Researcher: Which surface of the target, an endonuclease from Flavobacteriaceae, does the nanobody cover? Here are the sequences.

Target: MKKSHVYFMTNKNNTVIYIGVTANLLKRVYEHKTKKYKSAFTSKYNCDKLVYFEEYSDITQAITREKQLKAGNRKKRKV

Starting nanobody: QVQLQESGGGLVQAGGSLTLSCAVSGLTLSNYVMGWFRQAPGKEREFVAAIIWSVGITYYTDSVKGRFTISRDNAKNTVFLQMNSLKPEDTAVYYCAAVRLGIGIELNELSQWSYWGQGTQVTVSS

Computed backbone of the complex, before any changes:
Amino acid sequence: MKKSHVYFMTNKNNTVIYIGVTANLLKRVYEHKTKKYKSAFTSKYNCDKLVYFEEYSDITQAITREKQLKAGNRKKRKV
Amino acid sequence: QVQLQESGGGLVQAGGSLTLSCAVSGLTLSNYVMGWFRQAPGKEREFVAAIIWSVGITYYTDSVKGRFTISRDNAKNTVFLQMNSLKPEDTAVYYCAAVRLGIGIELNELSQWSYWGQGTQVTVSS
Repeated sequence: MKKSHVYFMTNKNNTVIYIGVTANLLKRVYEHKTKKYKSAFTSKYNCDKLVYFEEYSDITQAITREKQLKAGNRKKRKV
Repeated sequence: QVQLQESGGGLVQAGGSLTLSCAVSGLTLSNYVMGWFRQAPGKEREFVAAIIWSVGITYYTDSVKGRFTISRDNAKNTVFLQMNSLKPEDTAVYYCAAVRLGIGIELNELSQWSYWGQGTQVTVSS
């Protein structure tokens, strides 16, 4: 079963922070490195360095974690 | 009401060390990036260091890498800047700042940072 990830990218000079969620980390990081999506933040700011990731058994868990990181406190995990 | 209060500035000899603190009230820091900036006389305010509060990932400008360490204390709602091997060119007013974690953040873009402290003076004598 494929794992899902919340991940952070930065540029060579470590001056930007990008947070993303994916069901295919290797493919998504490759897309960032090759600037597949020219208008994306990571292409515009040359975010080609993976600096952090967390692994989850499915994409829903990774999305929940990403929202927690952006929203701060999570009172209760009643899912 | 959000308040960021820096402390720990002062006069230090070149080669010395100093620790700055920034106490934060009025924010739940778990969804914030905390940062340090500095402004030398006649110069623009520049990025020094940042920490993503929830995960502890740190960022540094090149001129301070290996000398400065940013850290935080969850219990005290406080971010620190440990400054070692200080040089006269580190002389500046140091500012604590906060920005909410989002999809993309340019650390050196001052307009993205939502909250700022009043600054604390660091003077490094030769």

Modeller: The site is a patch of strands bordered by helices and loops. All structures and outcomes here are computed, so experiments might show something different. Numbering runs sequentially along each chain, without an antibody scheme. Each variant is built on and compared with the reference, the best design so far.

Researcher: Do the binder swaps S54->T and I57->V in CDR2 improve recognition of the target?

Modeller: The starting design has no reliable pose, so neither old residue has assignable contacts. Predicted recognition is about the same, and these conservative swaps leave the pose unresolved.

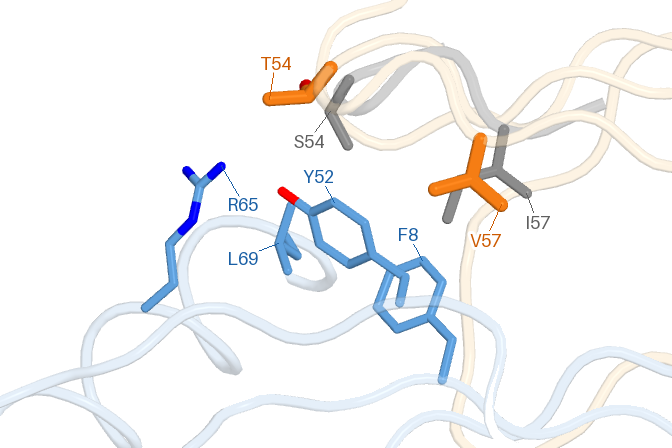
S54->T and I57->V near target F8, Y52, R65 and L69, with old side chains gray, new ones orange and target residues blue. These views use one predicted model apiece and draw its polar contacts as dashes; the text goes by what most predictions agree on, which may be fewer bonds.

Researcher: Tell me what I103->Y with L107->I, both in CDR3, does to affinity.

Modeller: Their original contacts are also unknown. The pair leaves predicted affinity essentially unchanged, with no dependable placement to interpret.

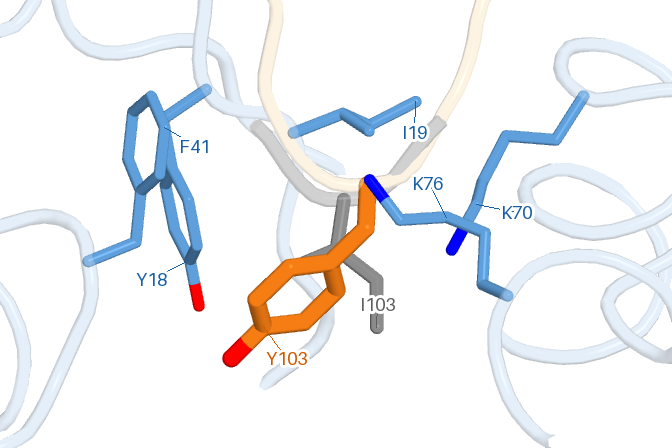
I103->Y with target Y18, I19, F41, K70 and K76.

Researcher: With S30->D in CDR1 and I52->G in CDR2, would the binder lose grip?

Modeller: Neither old residue can be placed on the target. Yes, the modelled grip loosens. The pose stays uncertain, and either the added charge or the deleted side chain could be responsible.

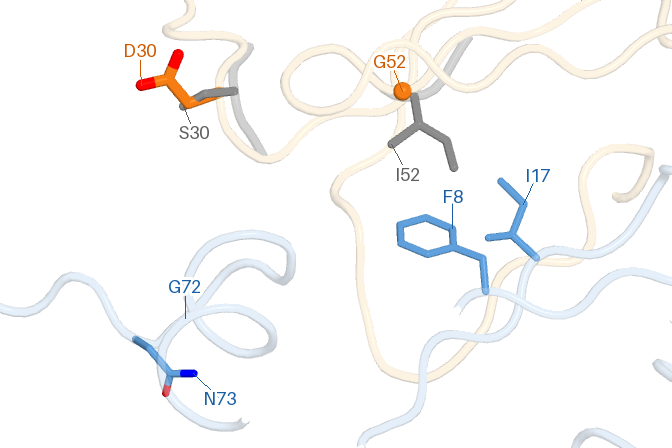
S30->D and I52->G with target F8, I17, G72 and N73.

Researcher: Do Y59->Q in CDR2 and G102->Y in CDR3 confer better recognition?

Modeller: Again there are no trustworthy starting contacts. No, computed recognition is largely unaffected. Removing one aromatic ring and adding another does not settle the pose.

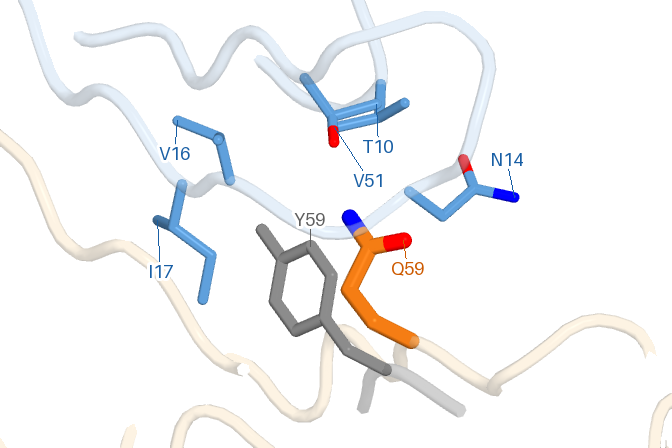
Y59->Q with target T10, N14, V16, I17 and V51.

Researcher: What does T28->K in CDR1 do to affinity?

Modeller: T28 has no identifiable partner. Expected affinity stays about level, and the lysine has none either. The starting design remains the reference.

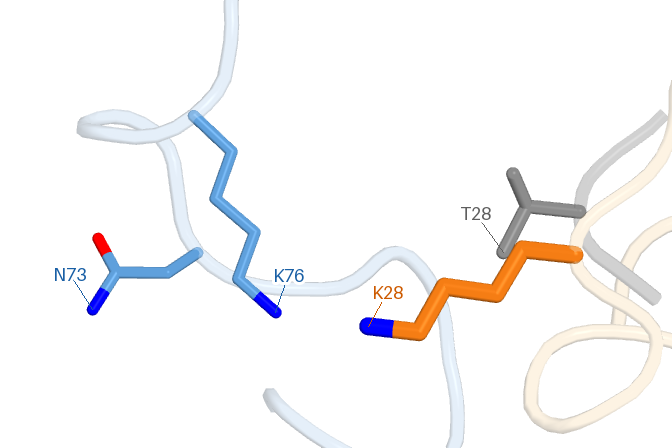
T28->K with target N73 and K76.

Researcher: Would a variant with S30->Y and G102->S lose grip?

Modeller: Both old residues lack defined contacts. No, the predicted grip tightens, and this becomes the reference. A credible pose appears, with binder Y30 hydrogen-bonding to target R65 and binder S102 grazing target I19 and K70. Tyrosine may supply reach and serine may steady the loop, but this variant cannot divide the credit.

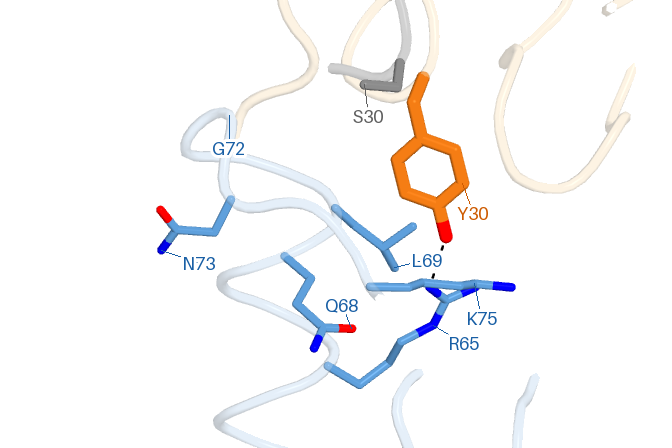
S30->Y with target R65, Q68, L69 and neighbouring residues.

Researcher: Does I103->F improve recognition?

Modeller: Binder I103 lies against target I19 and shares a backbone hydrogen bond with it. Yes, predicted recognition improves, and the swap is kept. F103 retains the bond but loses that packing, and binder E106 loses a hydrogen bond to target Y45. These contacts don't account for the gain.

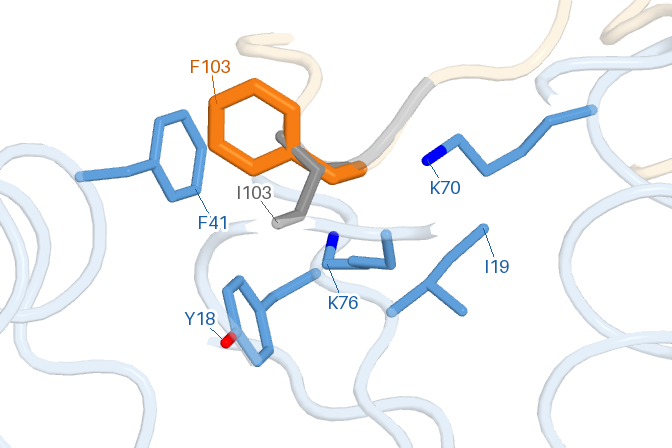
I103->F with target Y18, I19, F41, K70 and K76.

Researcher: Tell me what L107->D does to affinity.

Modeller: Binder L107 hydrogen-bonds backbone to backbone with target T15 and rests on T15 and I17. The swap lowers predicted affinity sharply, and the binder can no longer be placed reliably. A charged carboxylate is probably costly where leucine covered nonpolar surface.

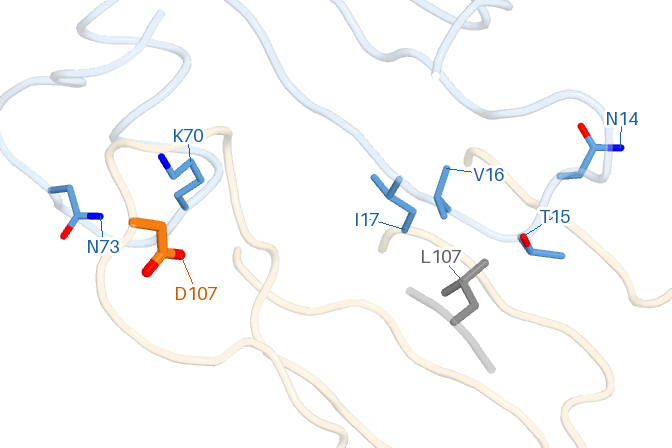
L107->D laid onto the reference's pose, with target N14, T15, V16 and I17 among the residues drawn.

Researcher: If S102->G restored the original glycine, would the grip loosen?

Modeller: Binder S102 only brushes target I19 and K70. Yes, the modelled grip loosens, so serine stays. Glycine makes the same faint contacts, which suggests that serine helps by limiting the loop's flexibility.

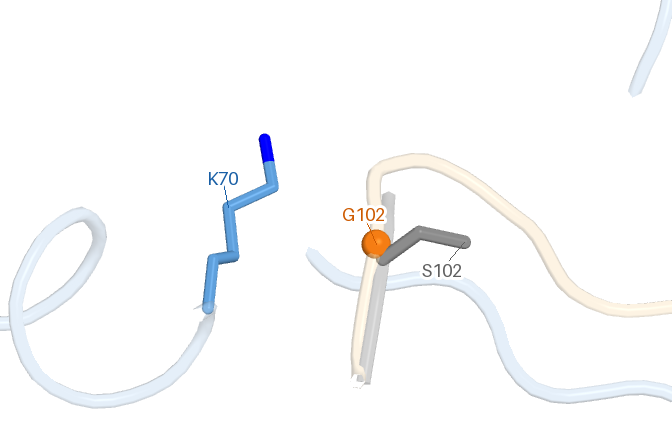
S102->G with target K70.

Researcher: Does I105->L in CDR3 confer better recognition?

Modeller: Binder I105 meets target I17 through both packing and a backbone hydrogen bond. No, computed recognition worsens. Leucine keeps both, but binder N31 loses its hydrogen bond to the backbone of target L69. Isoleucine, branched close to the backbone, may better hold this stretch in a strand-like shape.

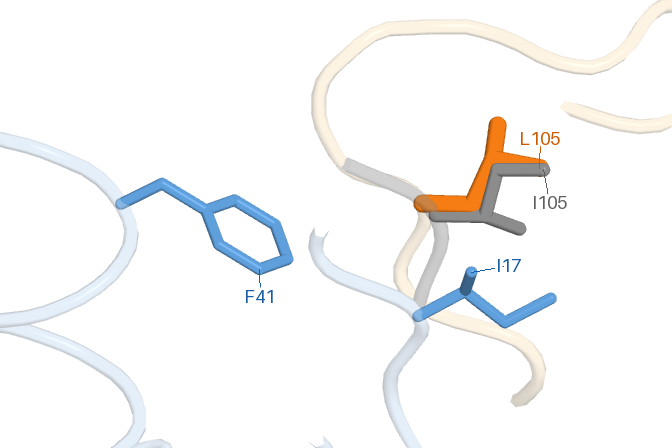
I105->L with target I17 and F41.

Researcher: What does Y59->F together with N108->R in CDR3 do to affinity?

Modeller: Binder Y59 sits on target N14 and I17, while binder N108 hardly reaches target T15. The pair raises predicted affinity and is carried forward. F59 adds target T10 to its contacts, R108 settles against T15, and binder V55 picks up target F8. Dropping the hydroxyl may let the ring sit closer, and arginine's length may help, but neither swap is tested alone.

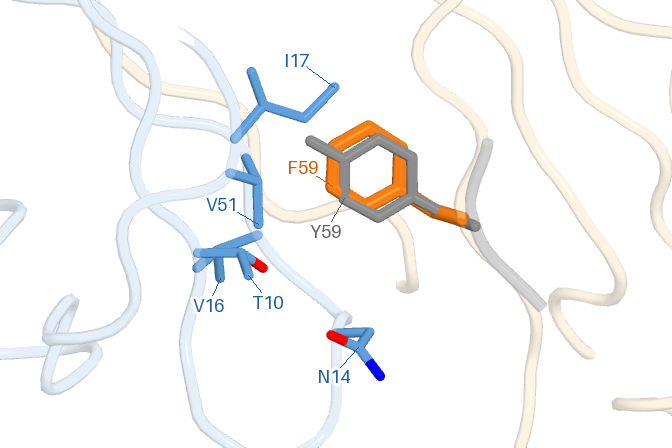
Y59->F with target T10, N14, V16, I17 and V51.

Researcher: Would the I57->L variant lose grip?

Modeller: Binder I57 leans on the target's aromatic F8 and Y52. No, the grip is expected to tighten, and this is the new reference. Leucine touches the same two residues, so the contacts alone offer no explanation. Its branching may simply fit the rings better.

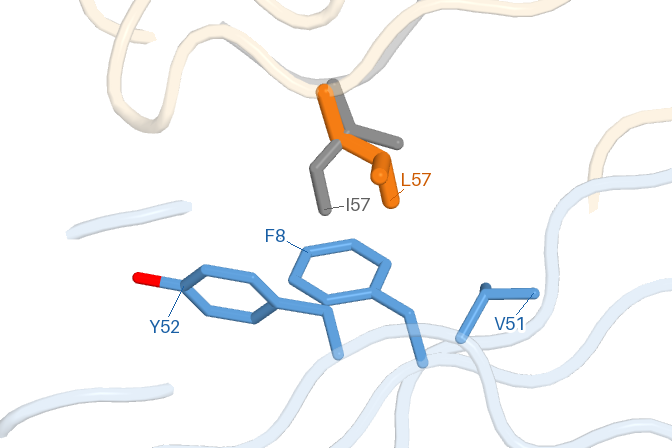
I57->L with target F8, V51 and Y52.

Researcher: Does L107->I on its own improve recognition?

Modeller: Binder L107 still covers target T15 and I17, with its backbone bond to T15. No, predicted recognition worsens. Isoleucine keeps these and adds target V16, and binder E106 regains its hydrogen bond to target Y45. However, E106 comes off V16, and binder N31 comes off target K70. I infer that side-chain shape matters here as well as hydrophobicity, with isoleucine shifting the loop.

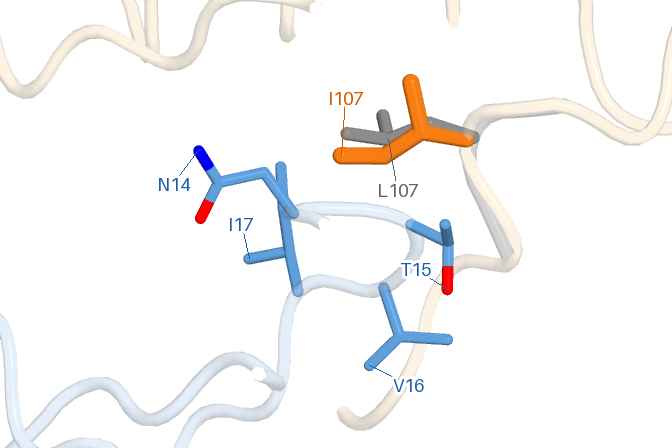
L107->I with target N14, T15, V16 and I17.

Researcher: Tell me what E106->L in CDR3 does to affinity.

Modeller: Binder E106 lies against target V16 and Y45. The swap raises computed affinity and joins the reference. Leucine keeps both contacts and reaches target F41. These three residues form a largely nonpolar surface, which probably suits leucine better than a charged glutamate.

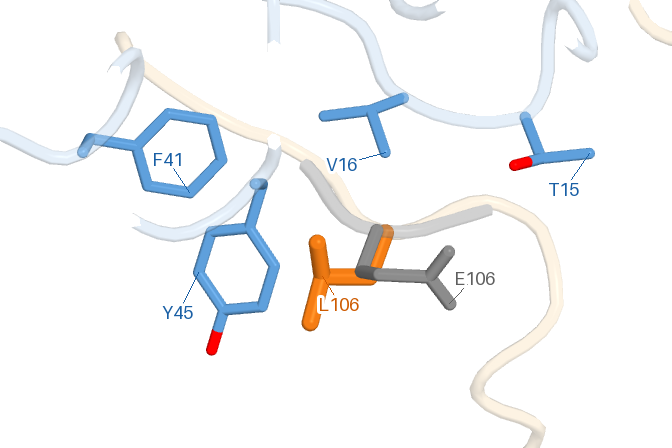
E106->L with target T15, V16, F41 and Y45.

Researcher: Would F103->P loosen the grip?

Modeller: In this reference, binder F103 nestles against target Y18 and F41, besides its backbone bond to I19. Yes, the predicted grip weakens. Proline keeps the bond and touches target K70, but leaves both rings. The lost aromatic packing is a likely cause, and proline's rigidity may contribute.

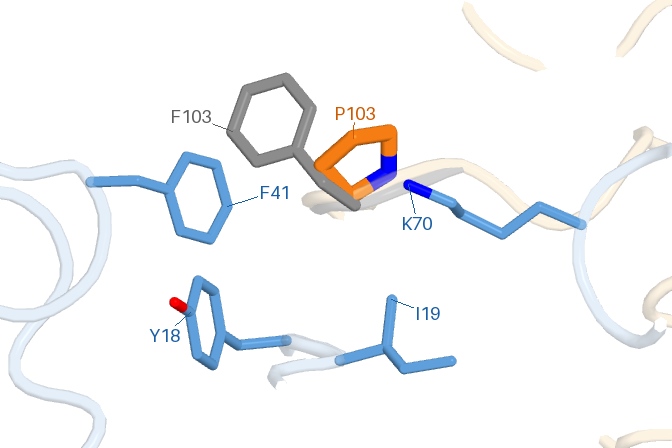
F103->P with target Y18, I19, F41 and K70.

Researcher: Do R100->L and L107->R in CDR3 confer better recognition?

Modeller: Binder R100 hydrogen-bonds to the backbone of target K70 and A71 and lies on A71. Binder L107 holds target T15 and I17 as before. No, modelled recognition is far worse, and the pose becomes unreliable. Leucine's side chain cannot make arginine's hydrogen bonds, and a charge at 107 echoes the aspartate variant, but the two effects cannot be separated.

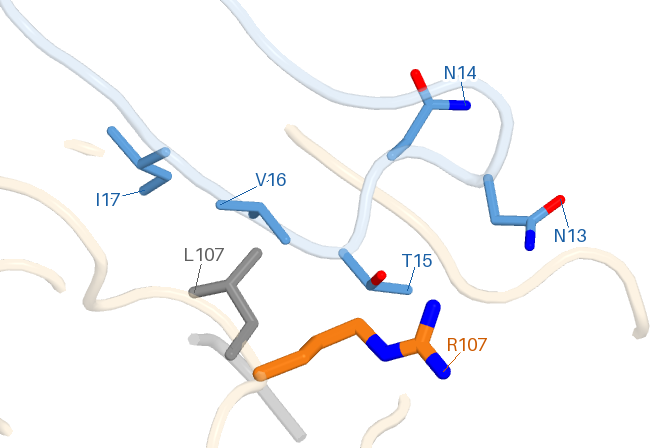
L107->R laid onto the reference's pose, with target N13, N14, T15, V16 and I17.

Researcher: Which design comes out best overall?

Modeller: The one carrying S30->Y, I57->L, Y59->F, G102->S, I103->F, E106->L and N108->R. It is predicted to bind far better than the start, with a confidently modelled interface.

Its sequence: QVQLQESGGGLVQAGGSLTLSCAVSGLTLYNYVMGWFRQAPGKEREFVAAIIWSVGLTFYTDSVKGRFTISRDNAKNTVFLQMNSLKPEDTAVYYCAAVRLSFGILLRELSQWSYWGQGTQVTVSS

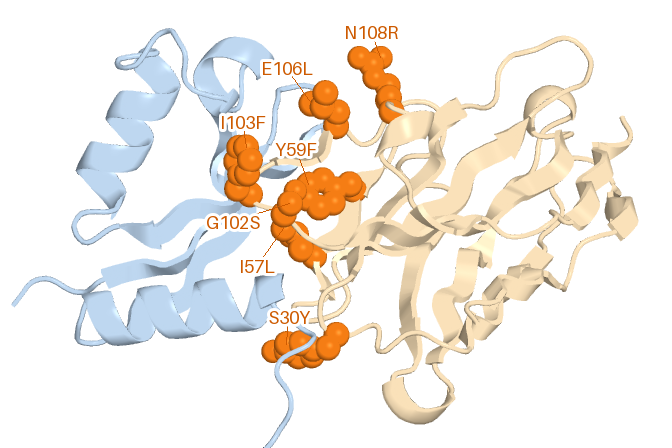
The whole final complex, with the target pale blue, the binder pale orange and the side chains that differ from the start as orange spheres.

Researcher: So what does this target want from a binder?

Modeller: The predictions favor a CDR3 that runs along the target like an extra strand, with binder positions 103, 105 and 107 making backbone hydrogen bonds to target I19, I17 and T15. They favor nonpolar side chains there: phenylalanine at 103 against target Y18 and F41, isoleucine at 105, leucine at 106 against target V16, F41 and Y45, and leucine at 107. Serine is preferred to glycine at 102.

In CDR2, binder L57 covers target F8, V51 and Y52, and binder F59 covers target T10, N14 and I17. Polar anchors complete the interface, with binder Y30 bonding to target R65, binder N31 to the backbone of target K70, and binder R100 to the backbone of K70 and A71. The individual worth of those anchors, and of F59 and R108, is untested.

The predictions argue against charge at 106 or 107, proline at 103, and treating leucine and isoleucine as interchangeable. Positions 57 and 107 favor leucine, while 105 favors isoleucine.